# A helical minibinder for an archaeal cytidyltransferase-like protein

The target is a cytidyltransferase-like domain-containing protein from Archaea, and the sequence shown may be just one domain of it. The site spans helices, loops and a few strand residues, mixing aromatic, polar and charged side chains.

Target sequence: MSIPKRIGYLAGVFDYCHKGHINIIKKSLKKCDQLVLAVVSDNYANQYKNQKIKHNENKRVSMIKNLDLEIEIVIVDNNEHRPFYEKYGVTHIFHGTDWEKEPYIDFMGRETIEKREIDVVMLPHTPNISSTKIRESEQKHGKNENCTRS

Starting binder, 66 residues in three helices: MSKMDKRTLRMIRVFARNAKKLSKEQVEENLFIMRAMIKKLNMSPEVVEKLEKLIEEYEKRLKELQ

Here is the predicted structure of the unmutated complex.
Amino acid sequence: MSIPKRIGYLAGVFDYCHKGHINIIKKSLKKCDQLVLAVVSDNYANQYKNQKIKHNENKRVSMIKNLDLEIEIVIVDNNEHRPFYEKYGVTHIFHGTDWEKEPYIDFMGRETIEKREIDVVMLPHTPNISSTKIRESEQKHGKNENCTRS
Amino acid sequence: MSKMDKRTLRMIRVFARNAKKLSKEQVEENLFIMRAMIKKLNMSPEVVEKLEKLIEEYEKRLKELQ
């Protein structure tokens, strides 16, 4: 009998695809067998006029594809994640630890998450990278990435 | 008070405490989500008002990070 497949789900605007975004994506990939990356649509982002999105959704998706990672990219509108949970059989939802887990579950659809027994996993976010840690990992190409200690 | 209201109030306290520790990108992402919470979640008016004040604090912080 095969082990049940872990289907990860990670949502965000991904406007700049900065090293923090890349780090969370890569950490998510290490914790699942398939990753669905849900990119917030232009329509959804524009509903909040004070939010200045620098890149349209096509550009944001293109920047993610250029990472050359094995991920499934979907566009999410109006915070409608639940159809994707069902379509892809999502088992894990990832997000950064700068958020409180329980309010994020409320935001992402508590009733469906609980009914489907989806595991919500908060991951460390790495906003700054120590140059000392970079020297220890000299195999990395063109990126300053590091694990944050708190 | 609903369970969702209580969880949101706890979040508001934590976010207010942590605002100065966040990067520009984290502040922007949190602003997006907090605004979306107000629109999508059925929170009590008292909790919405507190969340709106937190959003204003984060908007001020974002300007400082420019």

All structures and outcomes here come from computed predictions of the interface, with no affinity measured. Every replacement is in the binder, and each mutant is built from and compared with the reference, the best design so far.

## The contact faces of helices 1 and 2

Mutant 1 changes glutamate 29 to aspartate and phenylalanine 32 to valine, both in helix 2. Predicted binding is greatly reduced. In the reference, binder Phe32 lies against target Val13, Val40, Tyr44, Ala45 and Tyr48, while binder Glu29 only grazes the surface. The mutant has no reliable placement, possibly because valine is too small for that hydrophobic pocket.

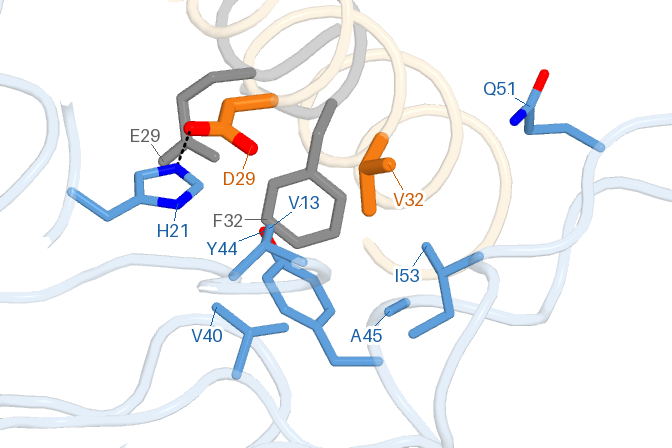
Phenylalanine 32 to valine and glutamate 29 to aspartate near target Val13, His21 and Tyr44, with old side chains gray, new ones orange and target residues blue. Only one of the repeated predictions is pictured each time, with dashes for its possible hydrogen bonds; some don't hold up in repeat predictions, and the text doesn't count them.

Mutant 2 combines arginine 7 to aspartate in helix 1 with arginine 35 to asparagine in helix 2, and is expected to hurt badly. Binder Arg7 forms a salt bridge with target Asp106, whereas aspartate brings a negative charge close to both Asp106 and Glu102, which probably repel it. Binder Asn35 keeps the contact with target Tyr48 but loses Asn50.

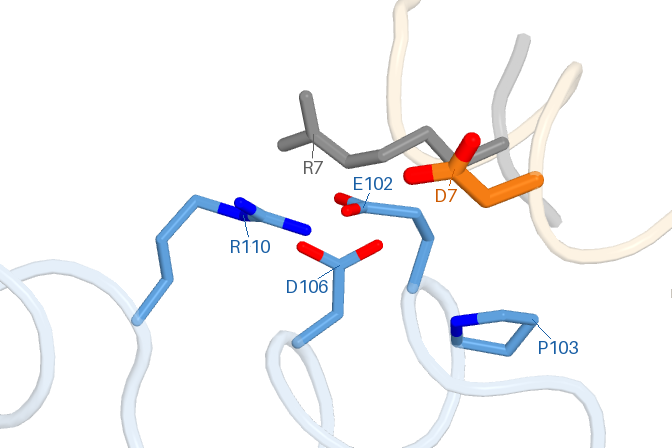
Arginine 7 to aspartate beside target Glu102, Pro103, Asp106 and Arg110.

Mutant 3 carries arginine 7 to glutamate, methionine 11 to tyrosine and arginine 35 to leucine. Predicted binding falls sharply, and the binder cannot be placed with confidence. An acid again replaces the partner of target Asp106. A rigid tyrosine may also fit poorly where flexible binder Met11 rests on target Trp99, Glu100 and Pro103.

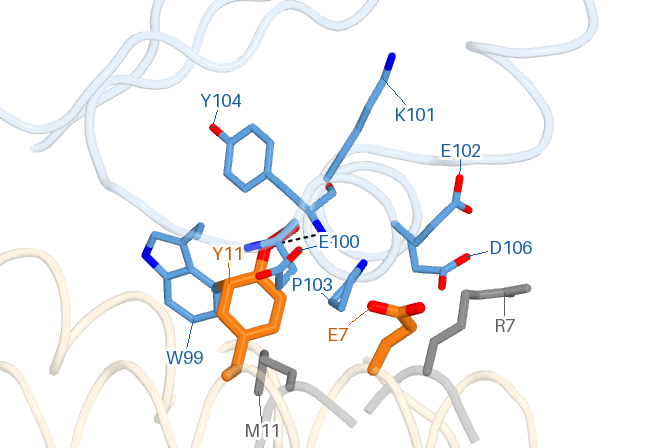
Methionine 11 to tyrosine and arginine 7 to glutamate near target Trp99, Pro103 and Asp106.

Mutant 4 changes leucine 22 to serine in a loop, plus isoleucine 33 to histidine, methionine 37 to isoleucine and lysine 40 to isoleucine in helix 2. Predicted binding is reduced. Binder positions 33 and 37 still meet target Trp99 and Phe107, though polar histidine may suit these rings less well. Binder Asn30 also loses its hydrogen bonds to target Asp98 and Trp99.

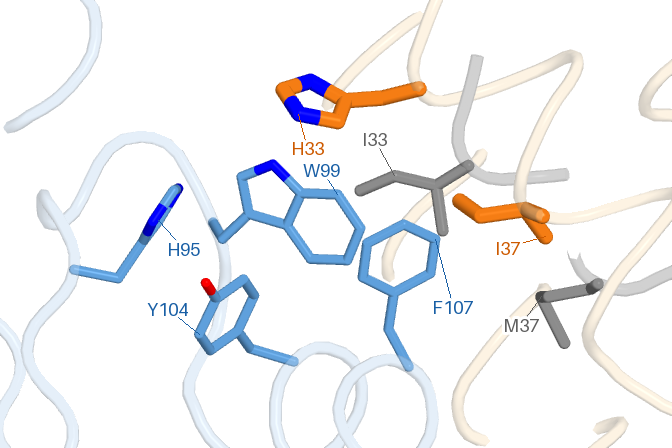
Isoleucine 33 to histidine and methionine 37 to isoleucine with target Trp99, Tyr104 and Phe107.

Mutant 5 brings glutamate 28 to glutamine and alanine 36 to glycine in helix 2, with leucine 62 to phenylalanine in helix 3. Predicted binding is greatly improved. Where binder Glu28 only brushes target Gln51, Gln28 hydrogen bonds to target Asp15, rests against Tyr16 and makes a backbone hydrogen bond to Gln51. A neutral amide is plausibly a better neighbor for Asp15 than another acid.

Binder Gly36 trades alanine's packing against target Tyr48 and Phe107 for a backbone hydrogen bond to Tyr44, and binder Phe62 makes only glancing contact. The three effects cannot be separated, and all three replacements enter the new reference.

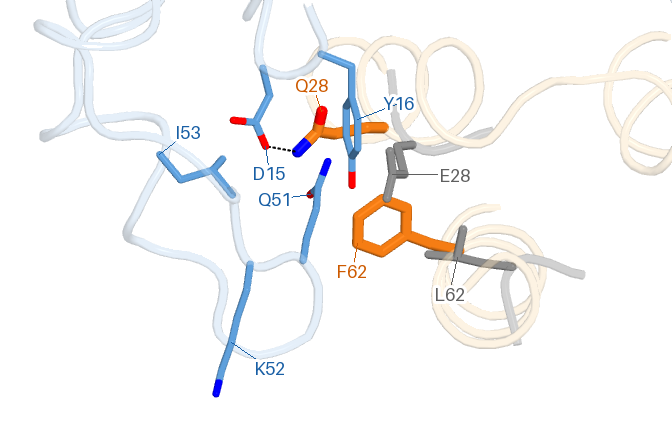
Glutamate 28 to glutamine and leucine 62 to phenylalanine near target Asp15, Tyr16 and Gln51.

## Around target Tyr44 and Tyr48

Mutant 6 changes arginine 17 to aspartate, asparagine 30 to tyrosine and phenylalanine 32 to methionine, a set expected to hurt severely. No dependable bound arrangement emerges. Methionine is hydrophobic but lacks the flat ring that fills the pocket, and tyrosine may crowd target Trp99, the neighbor of binder Asn30. Binder Arg17 has no stable contact to lose.

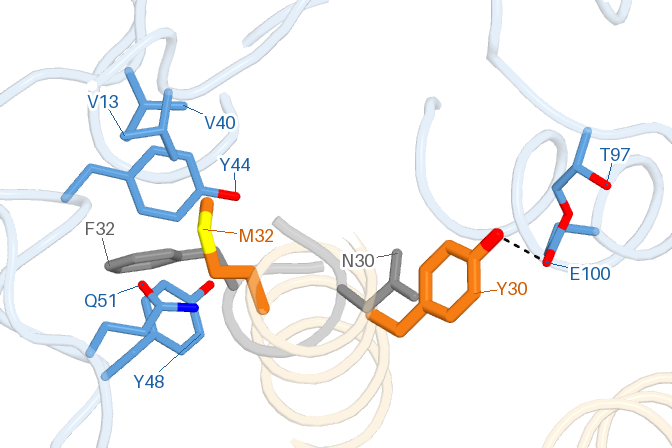
Phenylalanine 32 to methionine and asparagine 30 to tyrosine near target Tyr44, Tyr48 and Thr97.

Mutant 7 pairs phenylalanine 32 to isoleucine with lysine 40 to arginine. Predicted binding is much reduced. Binder Ile32 reaches target Tyr44 and Ala45 but gives up Val13, Tyr48, Gln51 and Ile53. Binder Arg40 preserves the salt bridge to target Glu80, so the underfilled pocket is the likelier cause.

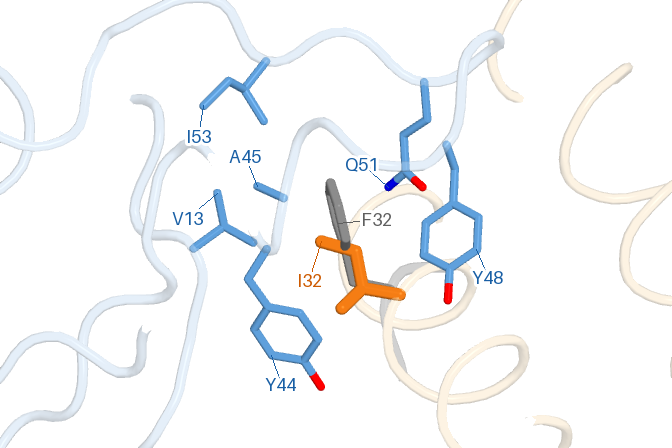
Phenylalanine 32 to isoleucine among target Val13, Tyr44, Ala45 and Tyr48.

In mutant 8, the replacements are arginine 7 to asparagine, leucine 31 to arginine, phenylalanine 32 to valine and lysine 63 to arginine. They are expected to hurt greatly, and the binder's position becomes uncertain. Losing both the pocket ring and the charge facing target Asp106 could explain this, although binder Leu31, which rests on target Gln51, may matter too.

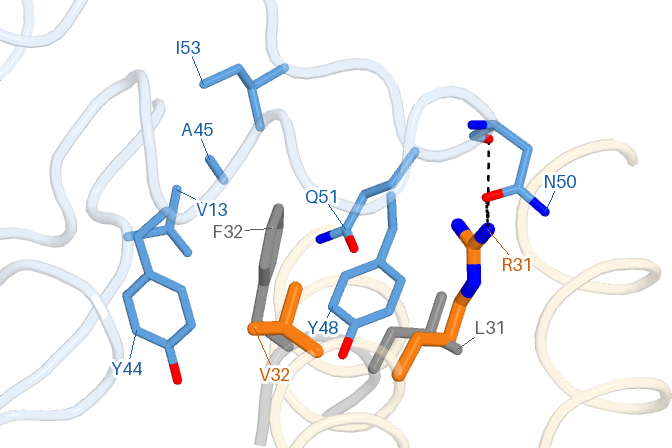
Phenylalanine 32 to valine and leucine 31 to arginine near target Tyr44, Tyr48 and Gln51.

## The Trp99 loop and the neighboring helices

Mutant 9 changes asparagine 18 to arginine in helix 1 and lysine 39 to glutamine in helix 2. Predicted binding is improved. Binder Asn18 has no lasting contact, but Arg18 hydrogen bonds to the backbone of target Asp98 and forms a salt bridge with Glu100. Its length and positive charge appear to suit this acidic loop. Binder Gln39 keeps a hydrogen bond to target Gln47 and adds one to Tyr48. Either replacement could be responsible, and both are carried forward.

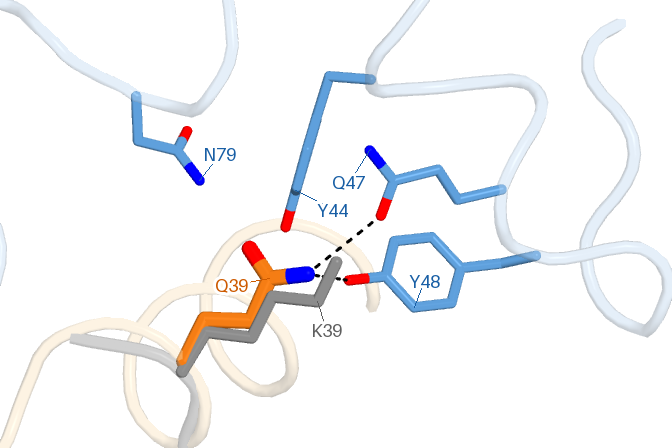
Lysine 39 to glutamine beside target Tyr44, Gln47, Tyr48 and Asn79.

Mutant 10 combines phenylalanine 32 to isoleucine, arginine 35 to asparagine and glycine 36 to tryptophan, and predicted binding drops steeply. Binder Ile32 loses target Gln51 and Ile53, while binder Asn35 trades a hydrogen bond to target Gln51 for one to the Gln47 backbone. Binder Trp36 touches target Tyr44, Asn78, Asn79 and Phe107, but the binder shifts, suggesting there is little room for such bulk.

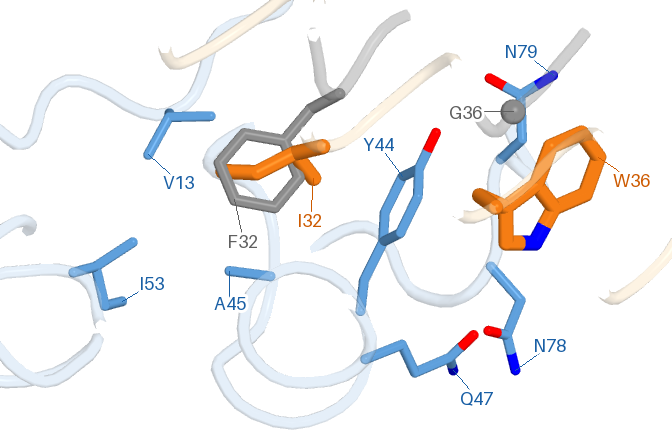
Phenylalanine 32 to isoleucine and glycine 36 to tryptophan near target Val13, Tyr44 and Asn79.

Mutant 11 carries methionine 11 to aspartate, isoleucine 33 to tryptophan, methionine 37 to tryptophan and glutamate 59 to tyrosine. It is expected to hurt badly, and yields no trustworthy complex. Binder Ile33 and Met37 already sit against target Phe107, so two tryptophans may overfill the space. Binder Asp11 would also put an acid near target Glu100.

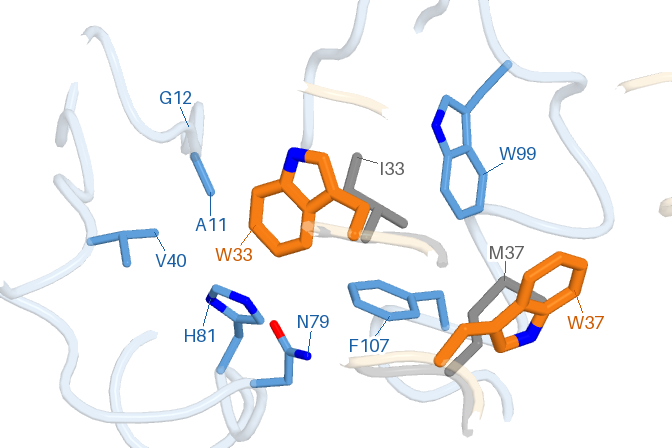
Isoleucine 33 to tryptophan and methionine 37 to tryptophan near target Val40, Trp99 and Phe107.

Mutant 12 changes arginine 18 to histidine, lysine 21 to methionine, leucine 22 to tryptophan and phenylalanine 62 to glutamine. Predicted binding is greatly reduced. Binder His18, shorter and mostly neutral, loses arginine's links to target Asp98 and Glu100, a probable contributor. New packing between binder Trp22 and target Asp98 apparently does not compensate.

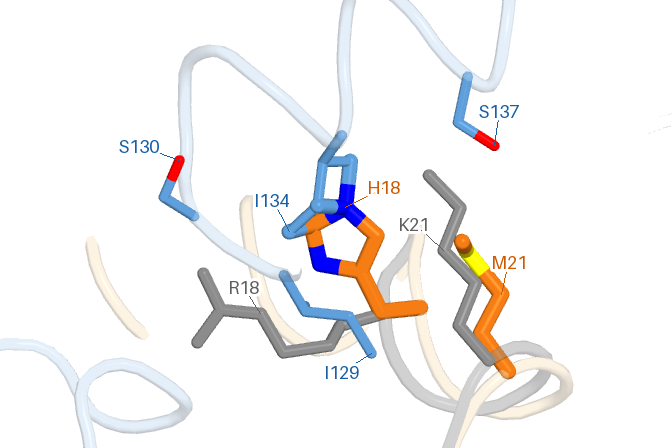
Arginine 18 to histidine and lysine 21 to methionine, with the old binder laid onto the new pose and target Ile129, Ser130, Ile134 and Ser137 drawn.

Mutant 13 introduces glutamate 25 to alanine, phenylalanine 32 to glycine and lysine 63 to methionine. These are expected to hurt severely, and no convincing placement remains. Glycine would empty the pocket beside target Tyr44 and may loosen helix 2. Binder Glu25, which lies against target Tyr16, His18 and His21, is trimmed at the same time.

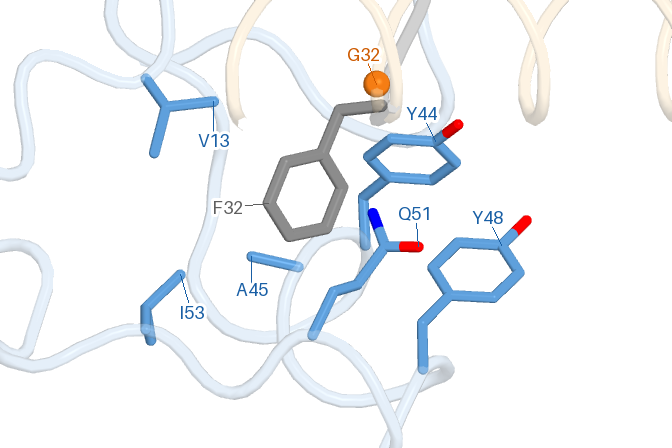
Phenylalanine 32 to glycine near target Val13, Tyr44 and Tyr48, with the mutant laid onto the reference's pose.

Mutant 14 pairs arginine 7 to threonine with serine 23 to alanine, and predicted binding is sharply reduced. Binder Thr7 only grazes target Glu100, and the salt bridge to Asp106 is gone. Binder loop position 23 has no stable contact either way, which suggests that losing the arginine is costly even when no acid takes its place.

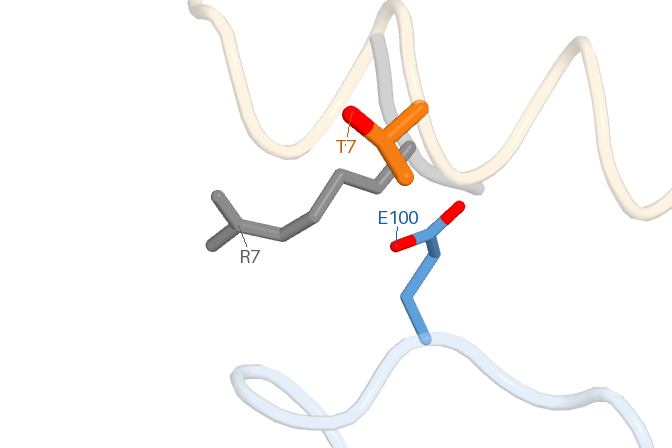
Arginine 7 to threonine near target Glu100, with the old binder laid onto the new pose.

## Around target Tyr16 and Asp98

Mutant 15 changes lysine 24 to isoleucine, glutamate 25 to glycine, asparagine 30 to histidine and leucine 31 to isoleucine, all early in helix 2. The set is expected to help. Binder Asn30 simply rests on target Trp99, whereas His30 also hydrogen bonds to it and to the Asp98 backbone. This compact polar ring may fit more easily than the tyrosine of mutant 6.

Binder Ile24 and Ile31 retain the contacts with target Tyr16 and Gln51 respectively, while binder Gly25 gives up most of glutamate's packing. No replacement can be credited alone, and all four join the reference.

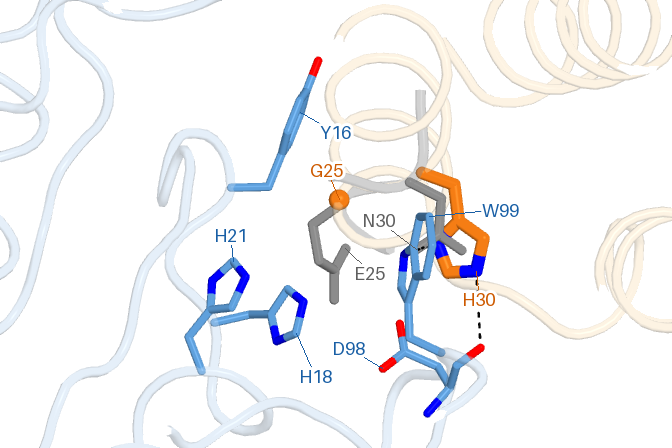
Glutamate 25 to glycine and asparagine 30 to histidine near target Tyr16, His18, Asp98 and Trp99.

Mutant 16 carries arginine 18 to leucine, leucine 41 to valine and glutamate 59 to aspartate. Predicted binding is much reduced. Binder Leu18 still touches target Asp98, but its side chain offers neither a hydrogen bond nor a salt bridge. In the loop after helix 2, the shorter binder Val41 no longer reaches target Asp106 and Phe107. Both losses may contribute.

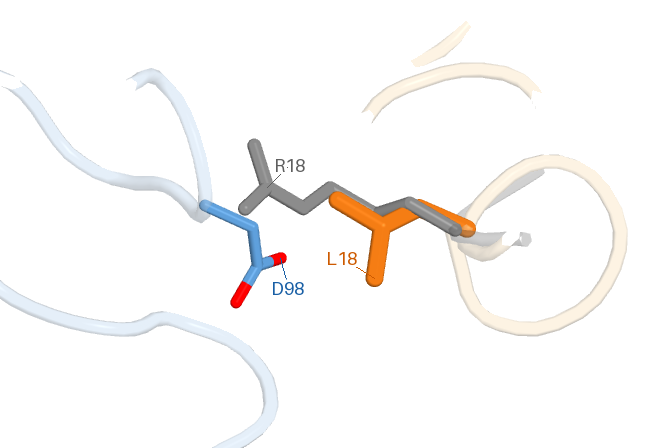
Arginine 18 to leucine beside target Asp98, with the old binder laid onto the new pose.

Mutant 17 combines phenylalanine 15 to tyrosine, serine 23 to glutamine, isoleucine 24 to tyrosine and glutamate 29 to methionine. It is expected to hurt greatly. In this reference, binder Glu29 hydrogen bonds to the backbone of target Val13 and Phe14, while Met29 merely lies against target Gly12 and His95. That loss may outweigh a new hydrogen bond from binder Tyr15 to the backbone of target Glu100. Binder Tyr24 stays against target Tyr16.

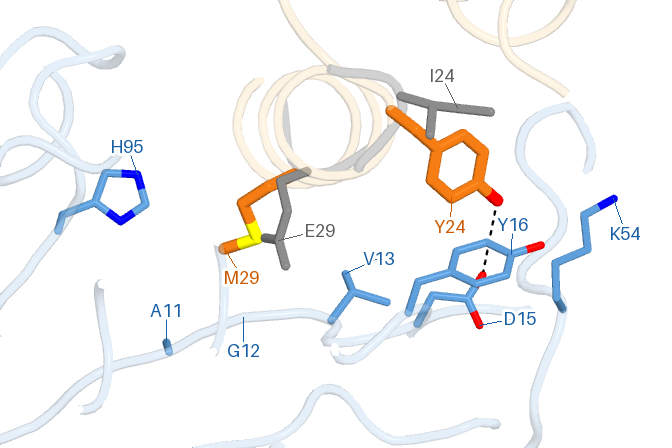
Glutamate 29 to methionine and isoleucine 24 to tyrosine near target Gly12, Val13, Tyr16 and His95.

## The whole interface

The best design is mutant 15, which also inherits the replacements of mutants 5 and 9. Its predicted binding is greatly improved over the start, and its interface is modelled with confidence.

Final binder sequence: MSKMDKRTLRMIRVFARRAKKLSIGQVQEHIFIMRGMIQKLNMSPEVVEKLEKLIEEYEKRFKELQ

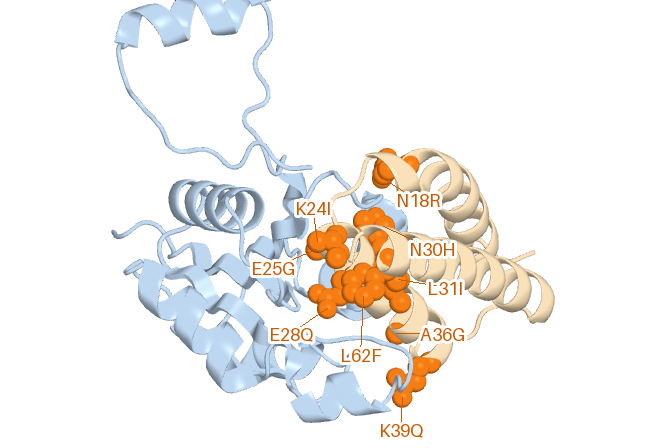
The final complex, with the target pale blue, the binder pale orange and side chains that differ from the start as orange spheres.

The predictions favor a hydrophobic center on binder helix 2. Phe32 fills the pocket lined by target Val13, Tyr44, Ala45 and Tyr48, and every mutant that replaces it fares far worse, though always alongside other replacements. Medium-sized binder Ile33 and Met37 cover target Trp99 and Phe107, with binder Leu41 extending the patch.

Around that center, they favor matched polar groups. Binder arginines at 7 and 18 pair with target Asp106 and Glu100 respectively. Binder Gln28, Glu29, His30 and Gln39 hydrogen bond to target Asp15, the Val13 backbone, Trp99 and Tyr48, in that order. Since every mutant carries several replacements, these individual roles remain inferences.

The predictions argue against smaller or non-aromatic side chains at binder position 32, acidic or neutral replacements for the two arginines, tryptophans at 33, 36 and 37, and shortening Glu29 or removing its carboxylate.